# A helical minibinder against a DUF7344 protein

Our starting design was a 92-residue minibinder that laid its first two helices against a DUF7344 domain-containing protein from Halobacteriales.

Starting design: MRRRNRRRLRRLFREYREAFREMGRWFRRFVRGGGAPSARARRAFRRSFRDFLRRFREELRELADDPEDERIVERAQESLRREYDRVRREAR

Target: MKNGVADGRADDSRAVPSPRDSESEAPPLSEDNLFDALSSKRGRYVLLALRRADGPVEIDDLVETVASWETGKPIDLVSQDHRKRVLTSLRHSQLPKLAMMGLIEYDETTVERDSYAEQADPYLDIAAARDQNVDL

In silico complex, binder last:
């Protein structure tokens, strides 16, 4: 039998970096707001692309990934017009909304996951499993 | 040619205005519904408006050919700023 199955961290000299994880004190997002943000396919693609990346993503690279997933085409075959439409949409709709929710942080050139992003992950897993164009 | 540019100017303004109105409706709903800290949401909203104005000016100026076009740009910018002020007041 495993070492008590309870909480494996209670018995070990396992170093815990801080006595209290202040992130556990953050209030959860309202489900209505979370589902509203996730109702946008482009918004879901943004979050999926950022989760795949290790760190900040250039907006132009994000646009290429989202446009490729939307069309099912490799990046080389996505038209410049489509890339422009995705970029405009991200800047006018998806990025501002996701940032207001604390799911992402972004500036003129880069986007990255922010402190609330993990709350979306279970729902993103379900969406990605049903989407044949997303390559995680 | 000038008429084609004026139609593109007006279409671009309508697109920016509609995007900003949608963002304002979402922002008001988000603030009323609680959730993430409202200070973060207000900062992100202000930044988005600043970005909207900047991009709007850049794109419209590339299409503006004469003084009448410049007046259209000026009125459009003022329209967006009034909408921003309204959304801020309604979301207090």
């Amino acid at each position: 039998m495993k070492n008590g199955v309870a909480d494996g961290r209670a018995d070990d000299s396992r170093a815990v970096p801080s006595p209290r994880d202040s992130e556990s004190e953050a209030p959860p997002l309202s489900e209505d707001n979370l589902f509203d943000a996730l109702s946008s396919k482009r918004g879901r693609y943004v979050l999926l692309a950022l989760r795949r990346a290790d760190g900040p993503v250039e907006i132009d690279d994000l646009v290429e990934t989202v446009a490729s997933w939307e069309t099912g085409k490799p990046i080389d075959l996505v038209s410049q017009d489509h890339r422009k439409r995705v970029l405009t949409s991200l800047r006018h709709s998806q990025l501002p909304k996701l940032a207001m929710m604390g799911l992402i942080e972004y500036d003129e050139t880069t986007v990255e996951r922010d402190s609330y992003a993990e709350q979306a992950d279970p729902y993103l897993d379900i969406a990605a499993a049903r989407d044949q164009n997303v390559d995680l | 040619m000038r008429r084609r540019n004026r139609r593109r100017l007006r279409r671009l303004f309508r697109e920016y205005r509609e995007a900003f109105r949608e963002m304002g409706r979402w922002f008001r709903r988000f603030v009323r519904g609680g959730g993430a800290p409202s200070a973060r949401a207000r900062r992100a909203f202000r930044r988005s408006f600043r970005d909207f104005l900047r991009r709007f000016r850049e794109e419209l100026r590339e299409l503006a050919d004469d003084p009448e076009d410049e007046r259209i740009v000026e009125r459009a910018q003022e329209s967006l700023r009034r909408e921003y002020d309204r959304v801020r007041r309604e979301a207090r």

Binder M23, W26, F27, F30 and F45 gathered around a largely nonpolar helical patch formed by target P96, K97, M100 and M101. At one end of the interface, binder Y16, F52 and R55 met the target's R91–H92 pair; at the other, the binder's loop approached target Y116.

All structures and binding effects here were computed, and none was measured. Each step mutated the best design so far, which we'll call the reference.

## Along the two binding helices

We began with R40A and F45I, which were predicted to be very harmful. On binder helix 2, R40 had formed a salt bridge with target D114, and F45 had rested against target M100. The variant could not be placed reliably, so we could not tell which change mattered.

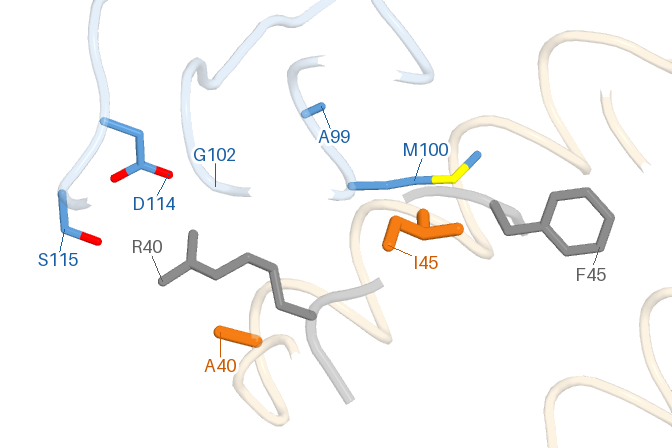
R40A and F45I overlaid on the earlier pose near target D114 and M100, with old side chains gray, new ones orange and target residues blue. Throughout, dashed lines are the polar contacts of just the one model drawn; the text follows the consensus of the predictions, so the two can differ.

With F52I and R55D, predicted affinity rose. Isoleucine kept the phenylalanine's contact with target H92. Binder R55 had sat beside target R91, another positive charge, whereas the aspartate hydrogen-bonded to target H92 in a shifted pose. Relief of that repulsion plausibly contributed, and this pair became the reference.

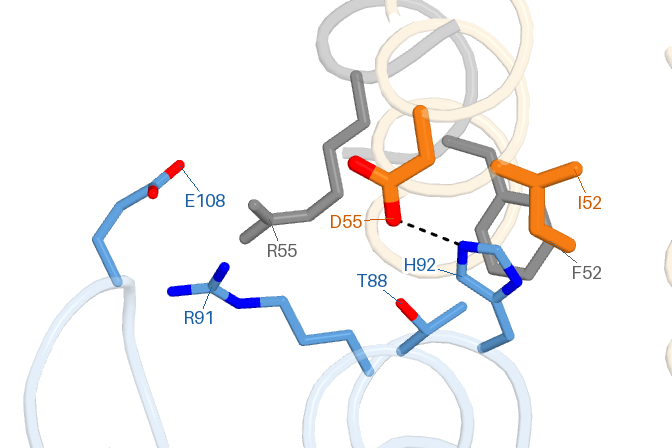
R55D and F52I beside target R91 and H92.

Next came Y16H and G24A, which proved superior by the score and were kept. The smaller histidine only grazed target H92, and position 24 made no lasting contact. Elsewhere, binder W26 and R29 picked up target N33, so the benefit may have been indirect.

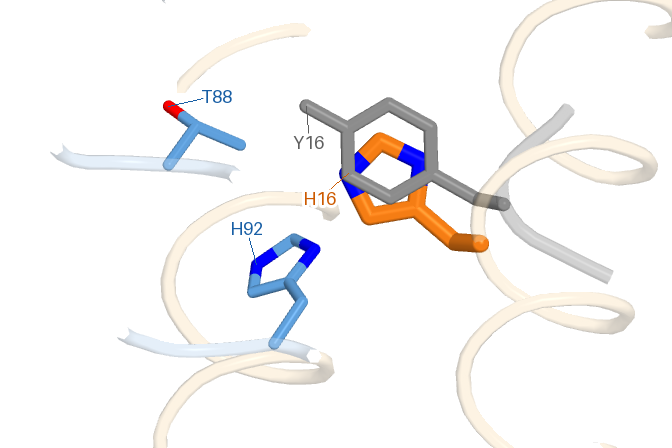
Y16H near target T88 and H92.

R47Y with D55S was predicted to be harmful. Binder R47 had hydrogen-bonded to the backbone of target Y106, on a strand the tyrosine merely brushed. Serine kept a hydrogen bond to target H92 but lost the packing there. Either loss could have mattered.

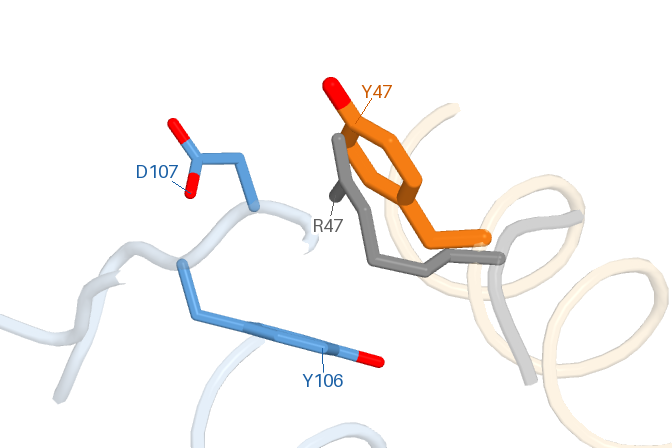
R47Y beside target Y106 and D107.

The following step, A41V and R50S, raised predicted affinity and gave a new reference. Valine, like alanine, touched target M100, and its extra methyl groups perhaps filled the space better. Serine gave up only a marginal contact with target E108.

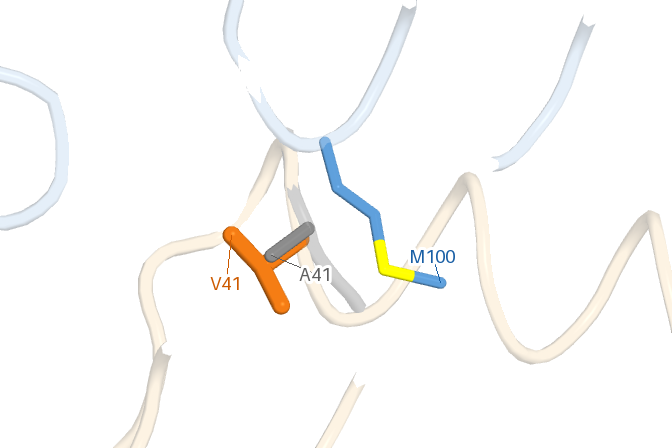
A41V beside target M100.

## Around the methionine patch and its flanks

F30L and E78R were predicted to be harmless, with no real gain, and the reference stood. Leucine still covered target M100 and M101 and also reached N33, suggesting that an aromatic ring was dispensable here. Position 78, on binder helix 3, stayed outside the interface.

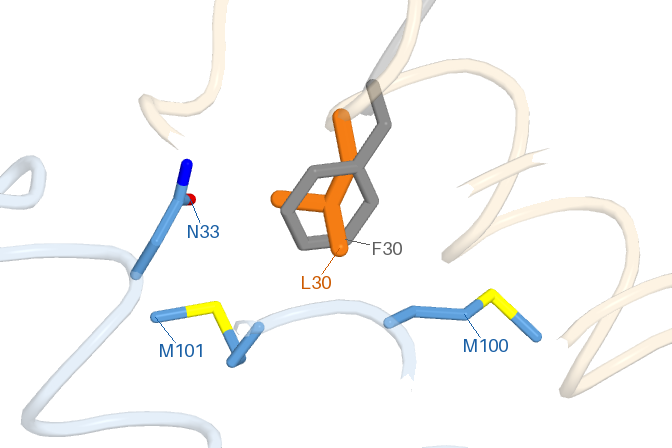
F30L among target N33, M100 and M101.

Under M23L, F27M, P37I and I52A, predicted affinity fell sharply. Binder L23 no longer reached target S93, and A52 scarcely met target H92. Binder M27 kept its contact with target M100, while position 37 remained unengaged. Thinner packing in two places was a possible cause.

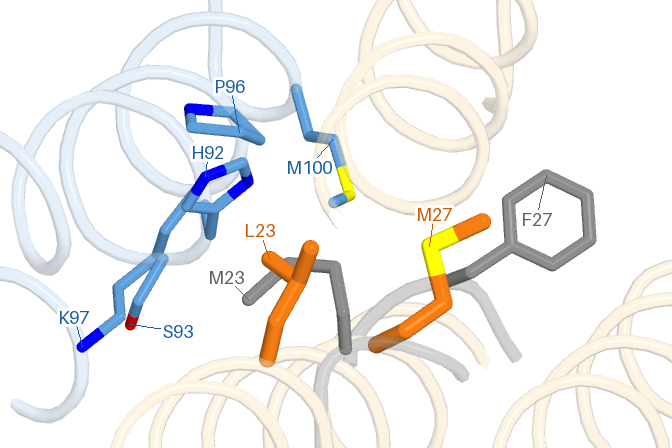
M23L and F27M near target S93, P96, K97 and M100.

The combination of W26I, F27L, V41E and R43H was far inferior by the score. Binder W26 had stretched from target N33 to M101 and hydrogen-bonded to the backbone of target K97; isoleucine covered much less and could not make that bond. Binder L27 and E41 hardly reached target M100, the salt bridge from binder R43 to target E105 vanished, and the pose moved.

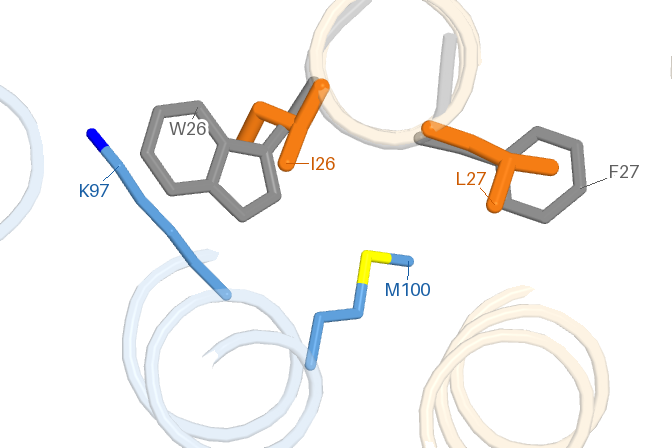
W26I and F27L near target K97 and M100, with the old binder overlaid on the new pose.

R29Q, S38L, R42H and I52L together lowered predicted affinity. Neutral glutamine preserved the hydrogen bond to target N33 but lost the salt bridge to target D36, a plausible cost. Binder L52 still met target H92, and positions 38 and 42 had no stable partners. Binder M23 and W26 also shed some packing.

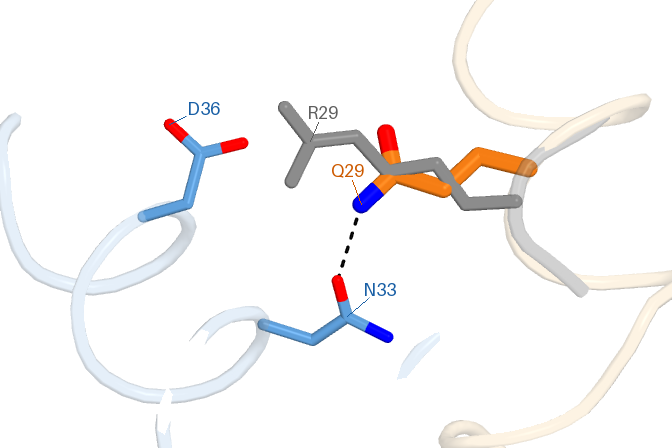
R29Q beside target N33 and D36.

Then came A19I and F30Y, predicted to be strongly harmful. Isoleucine made fuller contact with target H92, and tyrosine added target N33 and K97, although binder D51 left target R91. These contacts did not explain so large a drop; perhaps the tyrosine hydroxyl was poorly accommodated.

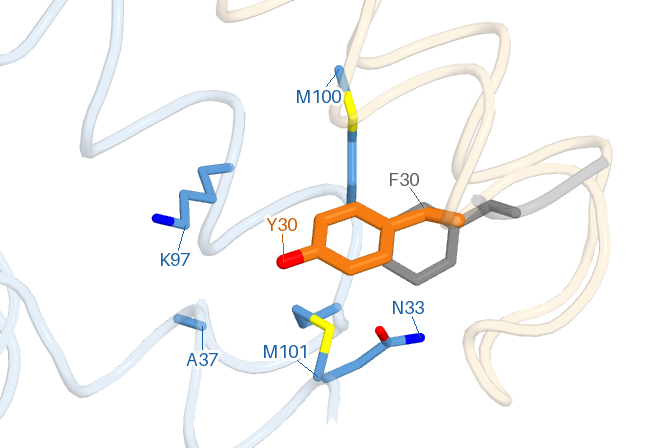
F30Y among target N33, K97, M100 and M101.

Pairing V41M with R43H made predicted affinity fall steeply. Methionine still lay against target M100, though it may have been too long for the space. Histidine, shorter than arginine and mostly uncharged, again failed to replace the salt bridge to target E105.

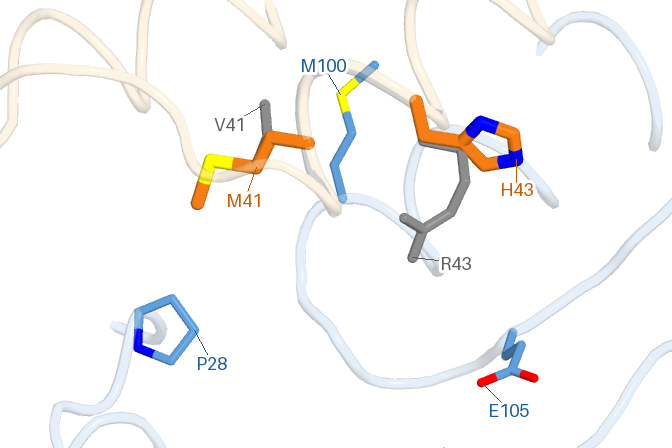
V41M and R43H near target M100 and E105.

W26M, S38T, F45Y and R47A produced a design much inferior by the score. Of the tryptophan's broad footprint, methionine retained only target K97. Binder Y45 lost target M100, and binder A47 lost the strand at target Y106, while position 38 stayed free. The pose shifted, with both helices apparently losing support.

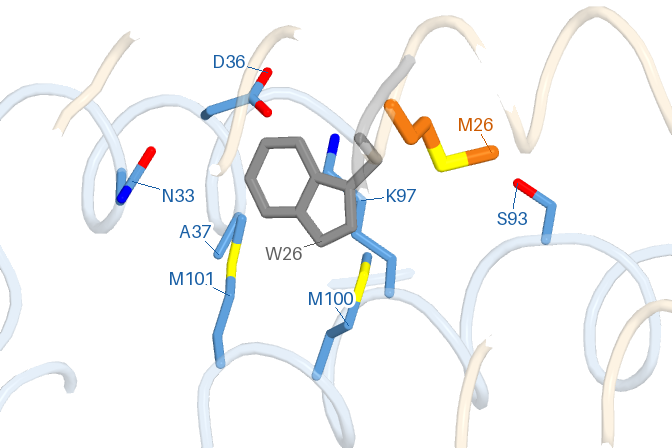
W26M near target N33, D36, K97 and M101.

For M23H, F30V, I52Y and D55Q, predicted affinity fell a long way. No dependable pose emerged, leaving no new contacts to read. Binder M23 and F30 had both covered target M100, so a polar ring and a short valine may have suited that patch poorly, though the two mutations facing target H92 could also have contributed.

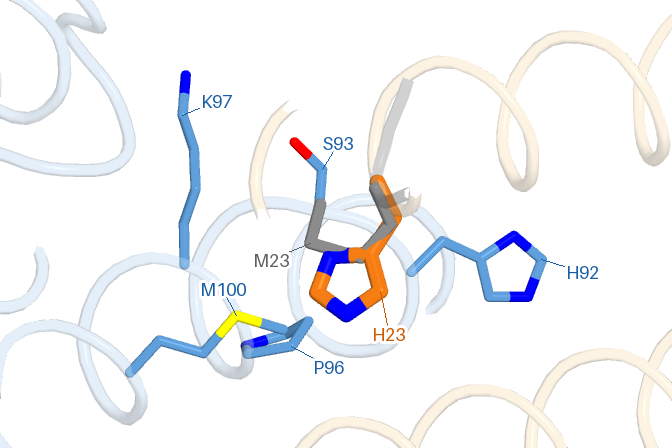
M23H overlaid on the earlier pose near target P96, K97 and M100.

W26Y, R40H, S48K and R54Y were predicted to be severely harmful, and the binder's placement was again uncertain. Tyrosine may not have replaced the tryptophan's broad surface, and a long, charged lysine may have crowded target P96 where the small serine had fitted.

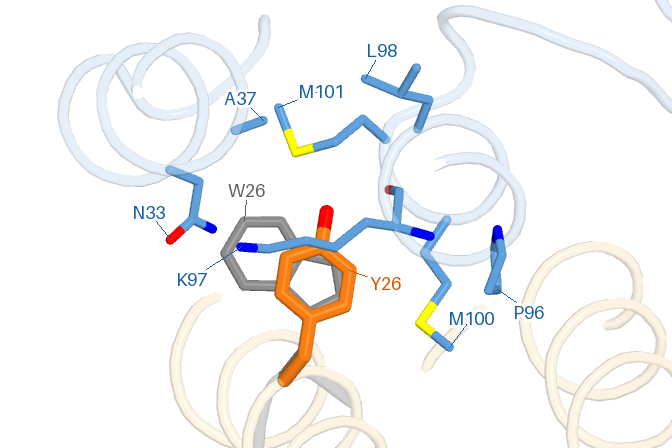
W26Y overlaid on the earlier pose near target N33, K97 and M101.

## The connecting loop and the R91–H92 edge

R43G with I52L was inferior by the score. Glycine removed the salt bridge to target E105 and may have loosened binder helix 2. Leucine stayed against target H92 as the pose shifted. Binder M23 and W26 lost the same packing as in the earlier I52L variant, hinting that shape at position 52 affected how helix 1 sat.

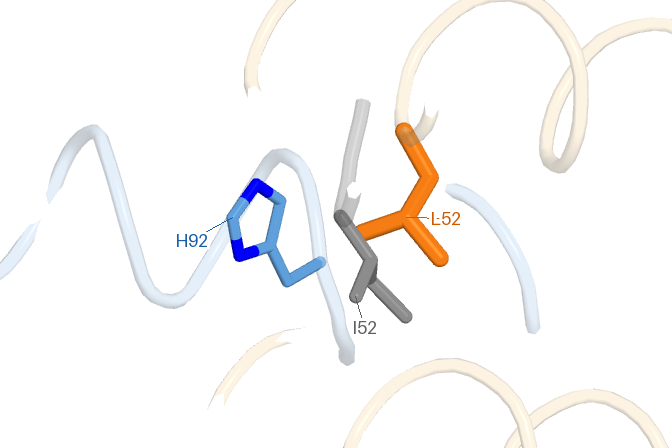
I52L beside target H92.

With A36Y, S38R, D51Y and I52N, predicted affinity rose, and all four entered the reference. In the binder's loop, where alanine had made no lasting contact, Y36 spread over target M100, M101, G102 and Y116. Position 51 traded target R91 for Y106, D107 and E108, and binder N52 hydrogen-bonded to the backbone of target R91. Binder R38 found no partner. In the shifted pose, these additions seemingly outweighed some lost packing by binder M23 and W26.

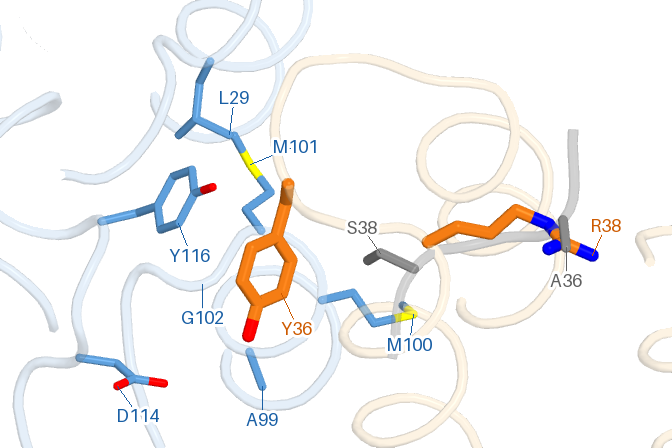
A36Y and S38R with target M100, M101, G102 and Y116, the old binder overlaid on the new pose.

Y36L and N52I were then predicted to be very harmful. Leucine touched the same target residues as tyrosine, though perhaps less snugly than a flat ring. Isoleucine regained packing on target H92, but its side chain could not hydrogen-bond to target R91. The backbone bond between binder G34 and target S30 also disappeared.

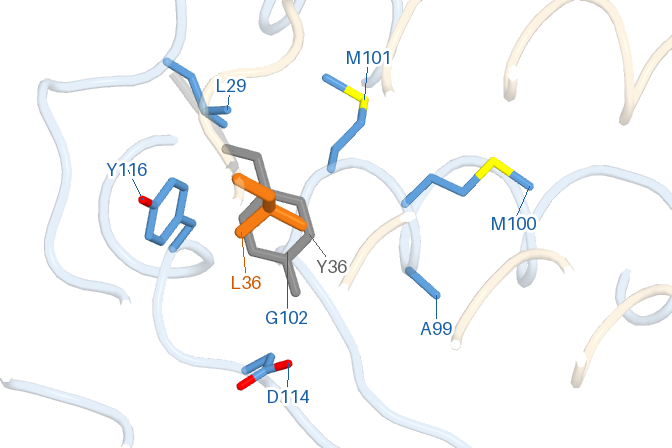
Y36L near target M100, M101, G102 and Y116.

Combining M23F with Y36L was far inferior by the score. Phenylalanine reached more of the target than methionine had, adding S93, K97 and M100, but the pose moved and leucine only skimmed target M100 and M101. Two large drops sharing Y36L suggested that the tyrosine mattered, although neither isolated it.

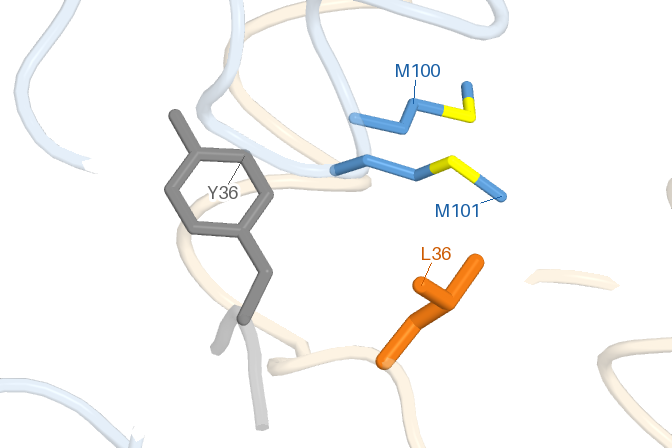
Y36L near target M100 and M101, with the old binder overlaid on the new pose.

With F30L and N52I, predicted affinity fell. Leucine lost target K97, isoleucine again exchanged the bond to target R91 for packing on H92, and the pose shifted. Since F30L had looked harmless earlier, N52I was the likelier cause, though that comparison came from a different reference.

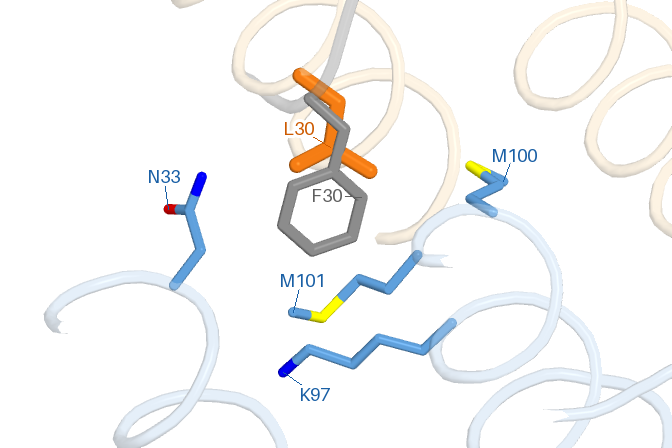
F30L among target N33, K97, M100 and M101.

## The interface as a whole

The best design carried Y16H, G24A, A36Y, S38R, A41V, R50S, D51Y, F52N and R55D. It was far superior to the start by the score, with a confidently predicted interface.

Final design: MRRRNRRRLRRLFREHREAFREMARWFRRFVRGGGYPRARVRRAFRRSFSYNLRDFREELRELADDPEDERIVERAQESLRREYDRVRREAR

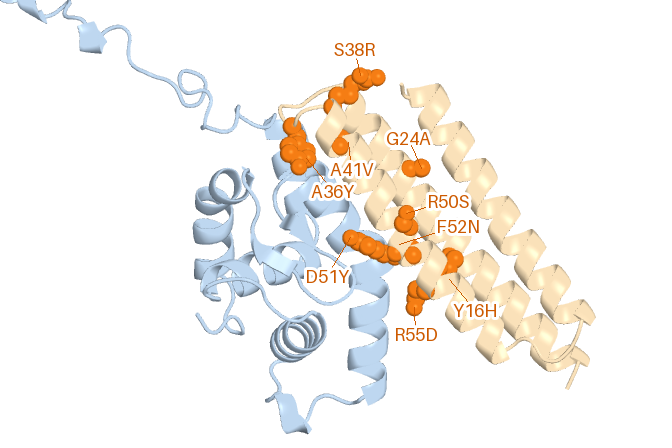
The final complex, with the target pale blue, the binder pale orange and side chains changed from the start as orange spheres.

So what did this target want? Mutations always came in groups, so single-position preferences remain inferences. At the center, the predictions favored nonpolar cover for target P96 through M101: binder M23, a broad W26, F27, F30, a compact V41 and F45, extended by an aromatic Y36 in the loop.

Around that center, they favored complementary charges, with binder R29 facing target D36, binder R43 and R47 facing target E105, and binder D55 facing target R91. They also favored binder Y51 against target Y106 through E108 and, in that pose, a hydrogen-bonding asparagine at position 52.

They disfavored designs that shrank binder W26 or Y36, removed those arginines, or put more polar side chains against target M100. Added contacts alone were a poor guide, since several bulkier variants touched more target residues at the mutated position while predicted affinity fell.